Side-chain swaps in a minibinder against a Spirochaetales beta-lactamase

The binder covered a mostly helical surface in the C-terminal part of a Spirochaetales protein annotated as a beta-lactamase, where leucines, isoleucines and a phenylalanine lay among charged residues. The binder had 92 residues and met this surface with its first and third helices. All structures were computed, and every verdict came from a predicted score for the interface, with no affinity measured.

Target sequence: MNAQKGFIKTAEQPIKGLSAEQKAKLNRKGNEFFNKKDIQAAERIFMTTGYSDGLTRIGDYYVLNNEKIKALKFYRLAHNKNKENMLLDEFAAIIRLFI

Starting binder sequence: SEEEEEKLIKKVDTILLIIIAIILIELDKIEDGEIKKAAYEKAKKAGEKKLEKRIKDLPPKLRKKIKELFNEAFDLLGDIVDDKIKELEEKQ

In silico complex, binder last:
Amino acid sequence: MNAQKGFIKTAEQPIKGLSAEQKAKLNRKGNEFFNKKDIQAAERIFMTTGYSDGLTRIGDYYVLNNEKIKALKFYRLAHNKNKENMLLDEFAAIIRLFI
Amino acid sequence: SEEEEEKLIKKVDTILLIIIAIILIELDKIEDGEIKKAAYEKAKKAGEKKLEKRIKDLPPKLRKKIKELFNEAFDLLGDIVDDKIKELEEKQ
Repeated sequence: MNAQKGFIKTAEQPIKGLSAEQKAKLNRKGNEFFNKKDIQAAERIFMTTGYSDGLTRIGDYYVLNNEKIKALKFYRLAHNKNKENMLLDEFAAIIRLFI
Repeated sequence: SEEEEEKLIKKVDTILLIIIAIILIELDKIEDGEIKKAAYEKAKKAGEKKLEKRIKDLPPKLRKKIKELFNEAFDLLGDIVDDKIKELEEKQ
């Protein structure tokens, strides 16, 4: 079962064909939720639209909140390889130098 | 207390990130996709065994939270491993 609070009724079906206009409207709403600190609502919207910058900001929020596993998840969803690698390499590189 | 539990969970989160990063470094040395996946499964099972041992005396609610965090971390690691296997297949 999905570790993302499995919703049996809402098993993730691909949403076909959101228009660019629909995505833009949703992303504006997601930004409003993010600014109000309703992070869960913002992340649900950004996951639906695939908004890379929005998902990256969700990841940044979780880094600041010391929830690094969630941060990694959202950087991957954002397709932000730089942030994903920064998170994974930070400690691995340090340990490598001392081993 | 709830404050002490939150501090422990954040420490476990950081430790888990470090652990999966180290495992990924070792898995990246394996060029065969099937062997890489088998090594991932072996690392996960070893991690589960060690985790159970280290948390057995914690309150049930806290044990559940730590197990959930472990599963999230290793599910992400598995996804990364699958991506890397896919990349190996695409280079062929």

Every swap was made in the binder. Each candidate was built from the best design so far and compared with it.

1. The first candidate combined p.Leu17Ile, p.Ala21Asp, p.Glu72Lys and p.Asp79Arg. In helix 1, Leu17 had rested against target Lys68, Ile69 and Leu87, and Ala21 had grazed target Leu88 and Ala92. In helix 3, Glu72 had touched target Ile69, and Asp79 had just reached target Arg76. Predicted affinity decreased sharply, and no reliable pose emerged. A carboxylate facing nonpolar residues, or an arginine facing another arginine, could have been responsible.

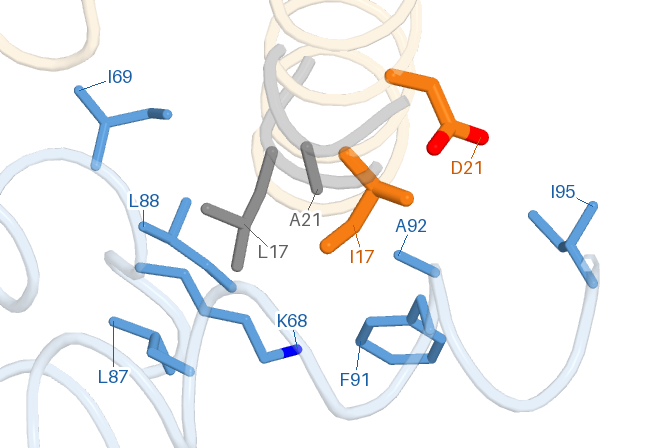
The swaps p.Leu17Ile and p.Ala21Asp, laid onto the earlier pose near target Lys68, Ile69, Leu88 and Phe91, with old side chains gray, new ones orange and target residues blue. The close-ups each come from a single predicted structure, whose polar contacts are dashed; the description keeps to bonds found in a majority of the models.

2. Next came p.Ile22Lys, p.Lys29Gly, p.Tyr40Phe and p.Leu69Glu. Binder Ile22 had leaned on target Ile95 and binder Leu69 on target Ile69, while Lys29 and Tyr40 had no lasting contact. The set was predicted to weaken binding, and the model could not place the binder with confidence. Two hydrophobic contacts had been handed to charged residues, which pay a price for leaving water.

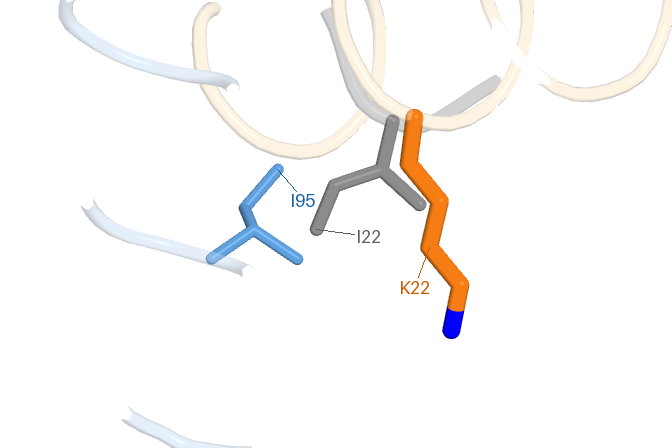
The swap p.Ile22Lys beside target Ile95.

3. Helix 1 received p.Lys10Gln and p.Ile25Glu. Lys10 had hydrogen-bonded to the backbone of target Asn65 and touched Asn66; Ile25 had lain against target Ala92 and Arg96. The pair was computed to be highly unfavorable, with no dependable pose. Glutamate might have paired with target Arg96, but the loss of a nonpolar side chain beside Ala92 perhaps mattered more.

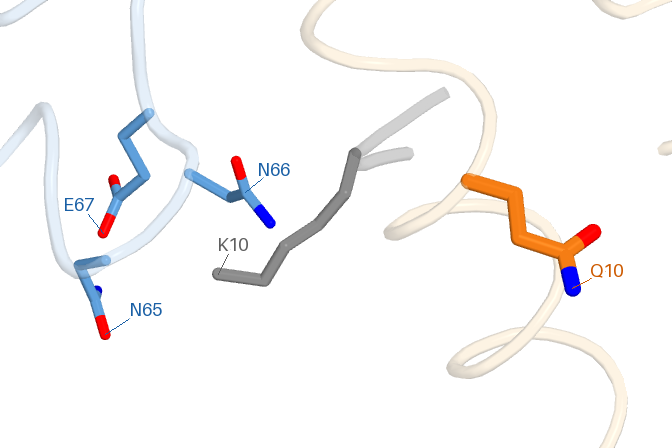
The swap p.Lys10Gln, laid onto the earlier pose beside target Asn65, Asn66 and Glu67.

4. This candidate carried p.Lys10Gln, p.Ile25Met, p.Arg54Ala and p.Glu72Leu. Lys10 had met target Asn65 and Asn66, Ile25 target Ala92 and Arg96, and Glu72 target Ile69; Arg54, in helix 2, had no steady partner. The swaps were predicted to boost binding, and all were carried forward. Binder Leu72 packed against target Ile69 and Lys70, plausibly a better match for the isoleucine than an acid had been. Gln10 lost the hydrogen bond, Met25 made only light contact, and Leu17 slipped off target Leu87. Since Gln10 was tolerated here, Glu25 became the likelier culprit in candidate 3.

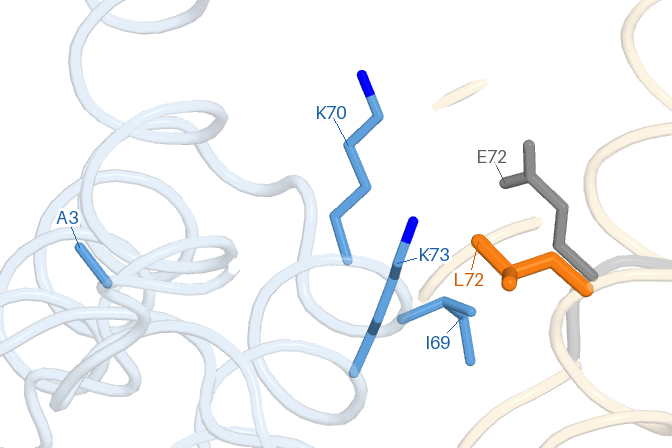
The swap p.Glu72Leu with target Ile69, Lys70 and Lys73.

5. The swaps p.Thr14Val and p.Ala21Pro both fell in helix 1, where Thr14 had touched target Phe91 and Ala21 had brushed target Leu88. The candidate was far inferior by the score and had no trustworthy pose. Proline lacks the amide hydrogen needed for helical hydrogen bonding, so it may have bent this contact helix.

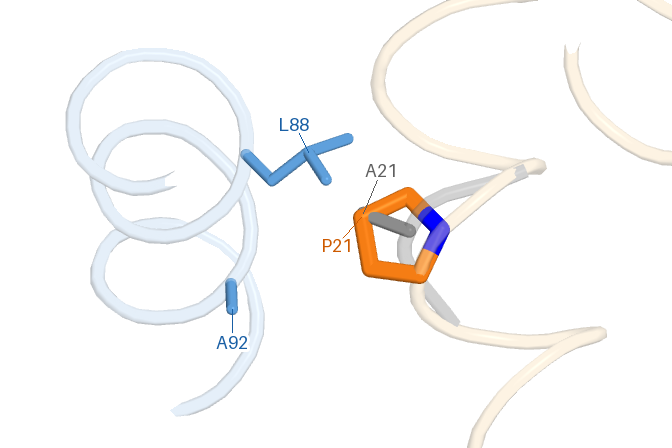
The swap p.Ala21Pro near target Leu88 and Ala92.

6. Here p.Ile18Leu was paired with p.Leu58Tyr. Ile18 had packed against target Phe91 and Ile95, whereas Leu58 sat in a loop without a steady partner. Predicted affinity increased, and both swaps were kept. Leu18 held its contacts and added target Ile94, while Ala21 took over from Thr14 in packing on target Phe91. Leucine branches farther from the backbone than isoleucine and probably fitted this patch better. Tyr58 made no lasting contact, though an indirect contribution remained possible.

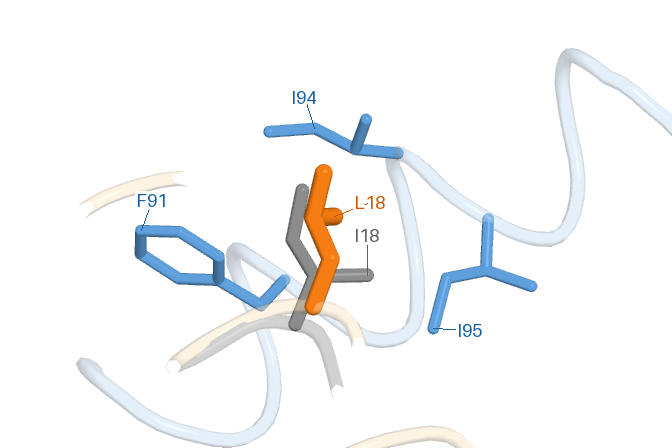
The swap p.Ile18Leu with target Phe91, Ile94 and Ile95.

7. Helix 1 took p.Leu17Lys, p.Leu18Ile, p.Ile22Arg and p.Leu24Phe. Leu17 had contacted target Lys68, Ile69 and Phe91; Leu18 target Phe91, Ile94 and Ile95; Ile22 target Ile95; and Leu24 target Leu88. The combination was predicted to diminish binding greatly, and the pose became uncertain. Positive charges on the binder's hydrophobic face, one near target Lys68, were the most plausible cause.

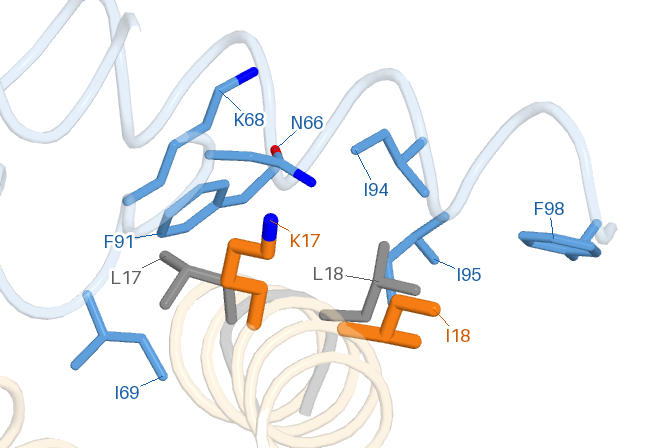
The swaps p.Leu17Lys and p.Leu18Ile near target Lys68, Ile69, Phe91 and Ile95.

8. This candidate brought together p.Asp13His, p.Thr14Trp, p.Ala21Phe and p.Asp79Glu. Asp13 had touched target Glu67 and Ile69 and hydrogen-bonded to the backbone of Lys68 and Ile69. Ala21 had packed on target Phe91, Thr14 had skimmed it, and Asp79 had skimmed target Arg76. The result was computed to be very unfavorable. Yet Trp14 reached target Lys68 and Phe91, Phe21 met target Leu88, Phe91 and Ile95, and Glu79 formed a salt bridge with target Arg76. His13 lost the bond to target Lys68, and Leu24 left target Leu88. Those losses, perhaps with crowding by the rings, seemed to outweigh the gains.

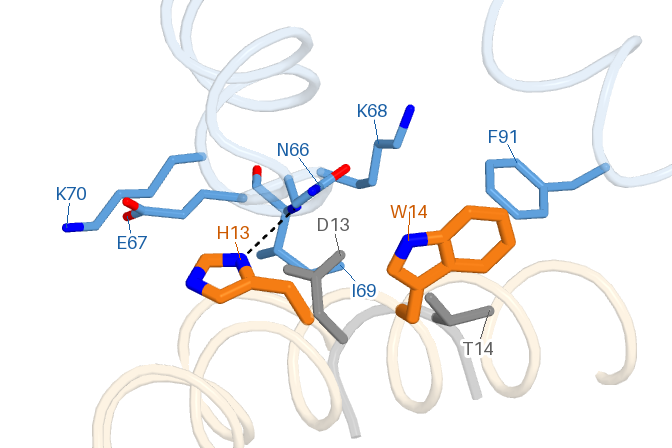
The swaps p.Asp13His and p.Thr14Trp with target Glu67, Lys68, Ile69 and Phe91.

9. The next set was p.Leu17Ile, p.Ala21Asn, p.Ala73Pro and p.Asp79Pro. Leu17 had lain against target Lys68, Ile69 and Phe91, Ala21 against Phe91 and Ala73 against Ile69, with Asp79 at the fringe of target Arg76. Predicted affinity decreased steeply, and no pose was convincing. The prolines probably disrupted helix 3, which left the effects of Ile17 and the polar Asn21 unresolved.

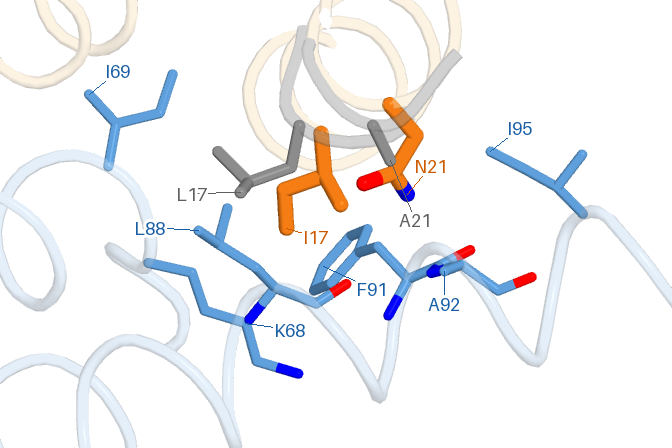
The swaps p.Leu17Ile and p.Ala21Asn, laid onto the earlier pose near target Ile69, Leu88 and Phe91.

10. The swaps were p.Leu16Ile, p.Leu18Ile, p.Ile20Leu and p.Lys45Asp. Leu16 had touched target Ile69, and Leu18 target Phe91, Ile94 and Ile95. Ile20 had only grazed target Leu88, and Lys45, in helix 2, had no stable contact. This candidate was inferior by the score. Ile16 kept its partner and Thr14 regained target Phe91, but Ile18 lost target Ile94, Leu20 fell out of contact and Leu17 lost target Ile69. Together with candidate 6, this suggested a preference for leucine at binder position 18.

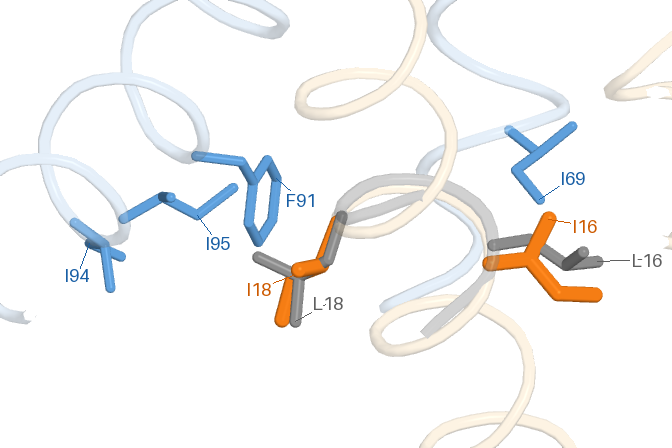
The swaps p.Leu18Ile and p.Leu16Ile with target Ile69, Phe91, Ile94 and Ile95.

11. Helix 3 received p.Leu69Tyr and p.Leu72Arg. Both binder leucines had packed against target Ile69, and Leu72 also against target Lys70. The pair was predicted to weaken binding severely, leaving no credible pose. Arginine would have brought positive charge near target Lys70 and Lys73, and tyrosine may have been too bulky beside target Ile69.

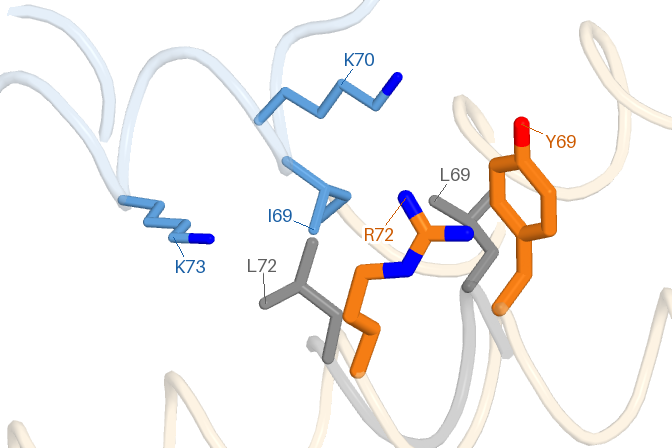
The swaps p.Leu72Arg and p.Leu69Tyr near target Ile69, Lys70 and Lys73.

12. In this candidate p.Leu18Phe accompanied p.Leu24Ala. Leu18 had covered target Phe91, Ile94 and Ile95, and Leu24 had met target Leu88. The change was computed to be strongly unfavorable. Phe18 kept the same partners and binder Leu76 gained target Ile69, but Ala24 no longer reached target Leu88 and Ala21 lost target Phe91. The short alanine likely left a gap, and the ring may have nudged the helix outward.

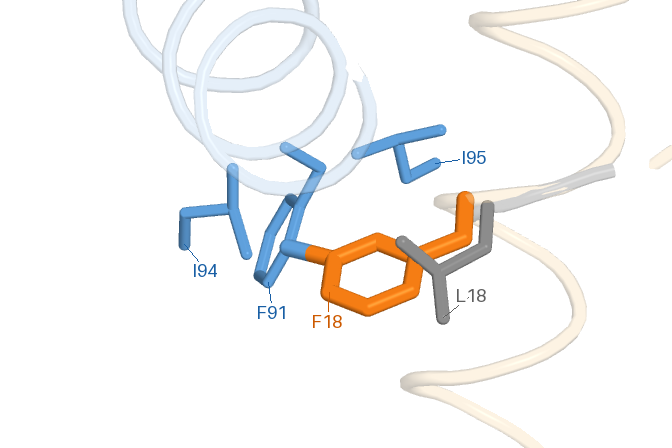
The swap p.Leu18Phe with target Phe91, Ile94 and Ile95.

13. Next were p.Asp13Glu and p.Asp57Asn. Asp13 had touched target Glu67 and Ile69 and bonded to the backbone of Lys68 and Ile69; Asp57, in a loop, had no regular partner. Predicted affinity decreased by a wide margin. Glu13 kept the bond to target Lys68 but lost the one to Ile69, and binder Leu69 also parted from that isoleucine. An extra methylene probably put the carboxylate out of register with the target backbone, although an effect of Asn57 was not excluded.

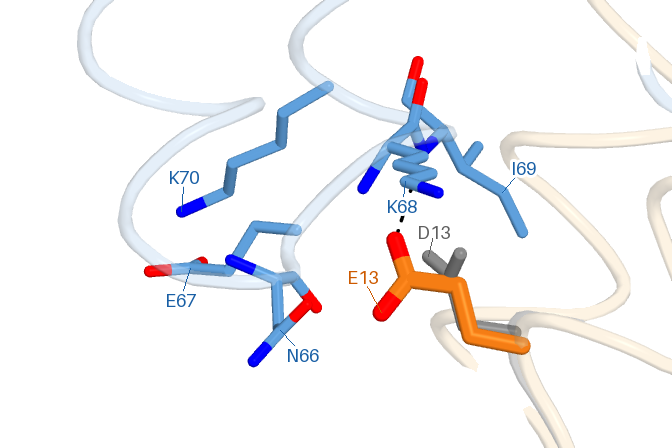
The swap p.Asp13Glu with target Glu67, Lys68, Ile69 and Lys70.

14. This candidate joined p.Leu17Met with p.Asp79Ser. Leu17 had packed on target Lys68, Ile69 and Phe91, and Asp79 had made only glancing contact with target Arg76. The pair was predicted to strengthen binding greatly and was carried forward. Met17 retained those partners and added target Leu72 and Leu87, while Ser79 hydrogen-bonded to target Arg76 through both backbone and side chain. Binder Asp13, Ala21 and Leu76 gained packing on target Lys68, Ala92 and Ile69, respectively, and Gln10 eased off target Asn66. The long, flexible methionine apparently reached farther between the target's helices, but its share could not be separated from the serine's.

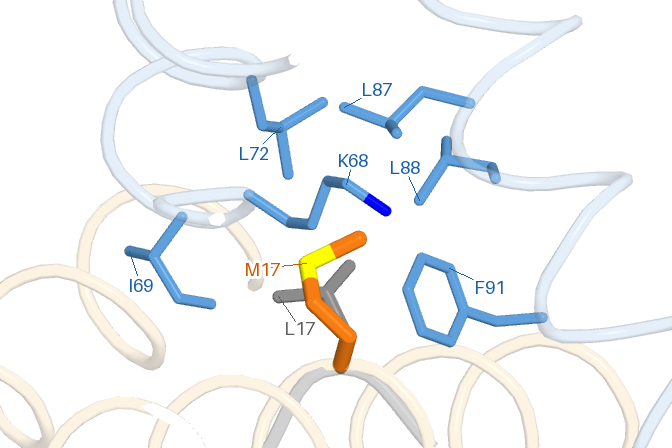
The swap p.Leu17Met among target Lys68, Ile69, Leu72, Leu87 and Phe91.

15. The swaps p.Met17Leu, p.Leu24Phe, p.Leu69Ser and p.Ile80Val were made together. Met17 had spanned target Lys68, Ile69, Leu72, Leu87 and Phe91. Binder Leu24, Leu69 and Ile80 had touched target Leu88, Ile69 and Arg76, respectively. The candidate was much inferior by the score, and its placement was unreliable. Shortening several packing side chains while enlarging another probably spoiled the fit of both helices.

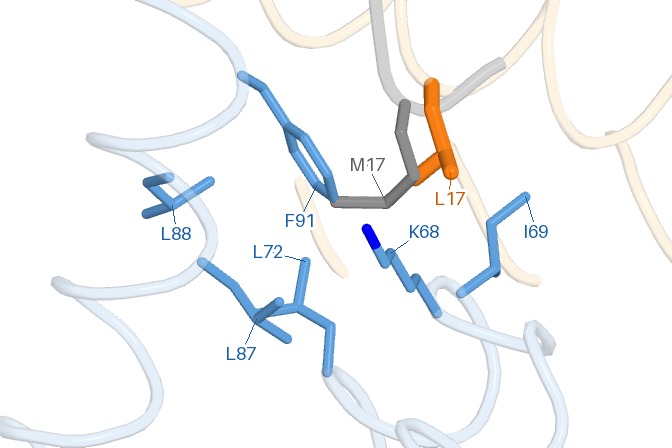
The swap p.Met17Leu near target Ile69, Leu72, Leu87 and Phe91.

16. Here p.Ile20Met came with p.Leu76Phe. Ile20 had lightly touched target Ile69, Leu72 and Leu88, and binder Leu76 had nestled against target Ile69, Leu72 and Lys73. These swaps were predicted to diminish binding drastically, and no firm pose was found. Both kept their positions hydrophobic, so shape was the likelier problem, perhaps a rigid ring in a space suited to leucine.

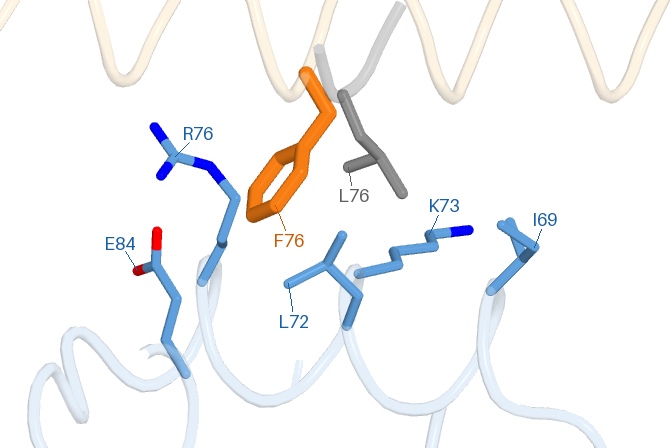
The swap p.Leu76Phe, laid onto the earlier pose near target Ile69, Leu72 and Lys73.

17. The candidate combined p.Ala21Met and p.Ile80Tyr. Ala21 had sat against target Phe91 and Ala92, and Ile80 against target Arg76. The combination was computed to be highly unfavorable. Tyr80 added target Glu84 and Leu88 and hydrogen-bonded to the glutamate, but the binder shifted. Met21 made only loose contacts, Met17 lost target Leu87, and Leu24 lost target Leu88. The larger side chains seemed to have levered helix 1 out of place.

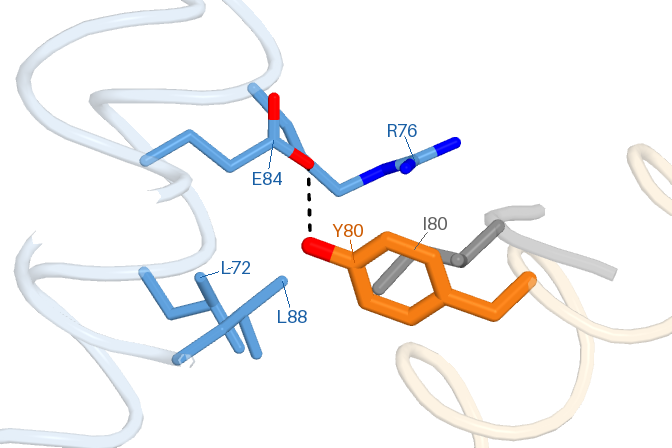
The swap p.Ile80Tyr with target Leu72, Arg76, Glu84 and Leu88.

18. This set comprised p.Gln10Lys, p.Leu16Ile, p.Met17Leu and p.Leu72Glu. Gln10 had brushed target Asn65 and Asn66, binder Leu16 and Leu72 had touched target Ile69, and Met17 had bridged from target Lys68, Ile69 and Leu72 to Leu87 and Phe91. Predicted affinity decreased greatly. Lys10 recovered its backbone bond to target Asn65, and Ile16 and Glu72 stayed on target Ile69. However, Leu17 missed target Ile69 and Leu72, Leu18 lost target Ile94, and Ala21 lost target Ala92. A bond at the rim evidently did not make up for thinner central packing.

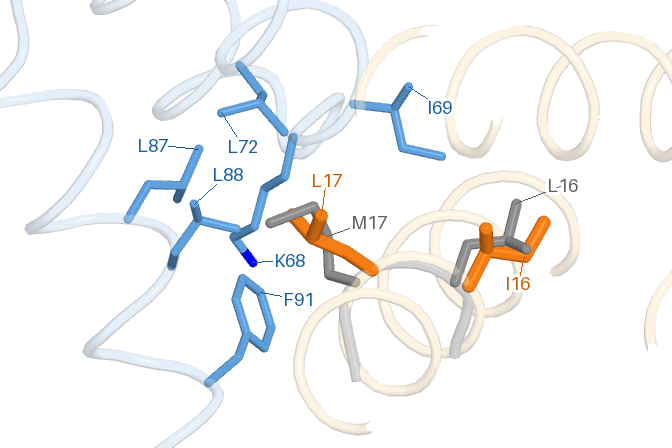
The swaps p.Met17Leu and p.Leu16Ile with target Lys68, Ile69, Leu72 and Phe91.

19. The swap p.Met17Leu was paired with p.Leu76Val. Met17 had contacted target Lys68, Ile69, Leu72, Leu87 and Phe91, and binder Leu76 had contacted target Ile69, Leu72 and Lys73. The pair was predicted to weaken binding substantially. Leu17 held only target Phe91, Val76 lost target Ile69, and Ala21 came away from target Ala92. Shortening both side chains likely left target Ile69 poorly covered.

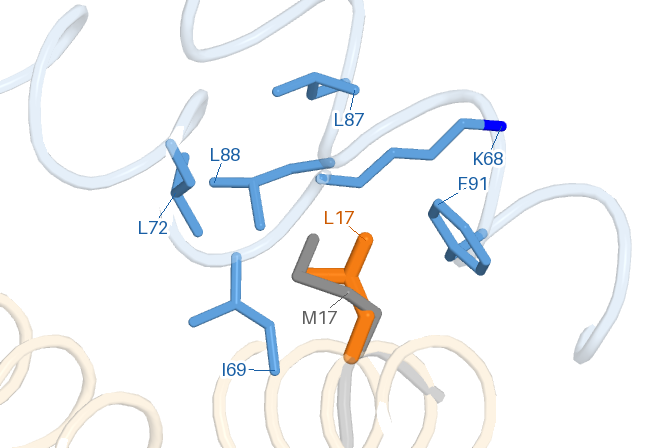
The swap p.Met17Leu beside target Lys68, Ile69, Leu72, Leu87 and Phe91.

Candidate 14 was the best design overall, far superior to the start by the score and with a confidently predicted interface. It carried p.Lys10Gln, p.Leu17Met, p.Ile18Leu, p.Ile25Met, p.Arg54Ala, p.Leu58Tyr, p.Glu72Leu and p.Asp79Ser.

Final binder sequence: SEEEEEKLIQKVDTILMLIIAIILMELDKIEDGEIKKAAYEKAKKAGEKKLEKAIKDYPPKLRKKIKELFNLAFDLLGSIVDDKIKELEEKQ

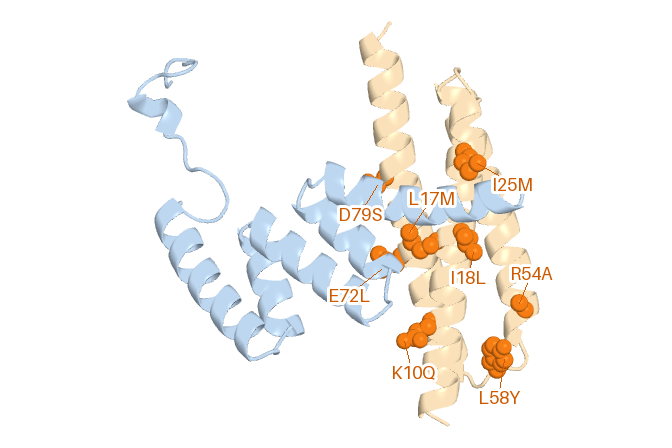
The whole final complex, with the target pale blue, the binder pale orange and side chains that differ from the start as orange spheres.

The predictions favored a closely fitted aliphatic face over this target, although swaps always came in groups, so each preference was an inference. On binder helix 1, methionine at 17 linked target Ile69 and Leu72 with Leu87 and Phe91, and leucine at 18 covered target Phe91, Ile94 and Ile95. A small alanine suited position 21, leucine at 24 met target Leu88, and nonpolar residues at 22 and 25 lay on target Ile95. Binder Leu16, Leu69, Leu72, Ala73 and Leu76 surrounded target Ile69.

The favored polar contacts lay at either end of this face. A short aspartate at binder position 13 bonded to the backbone of target Lys68 and Ile69. Target Arg76 was held by hydrogen bonds from binder Ser79, packing from Ile80 and a salt bridge from Asp83.

The predictions argued against charges on the hydrophobic face, prolines in the contact helices, anything larger than alanine at binder position 21, and shorter side chains at 17, 24 or 76. Every candidate that added an aromatic ring at the interface fared worse, even when the ring made new contacts.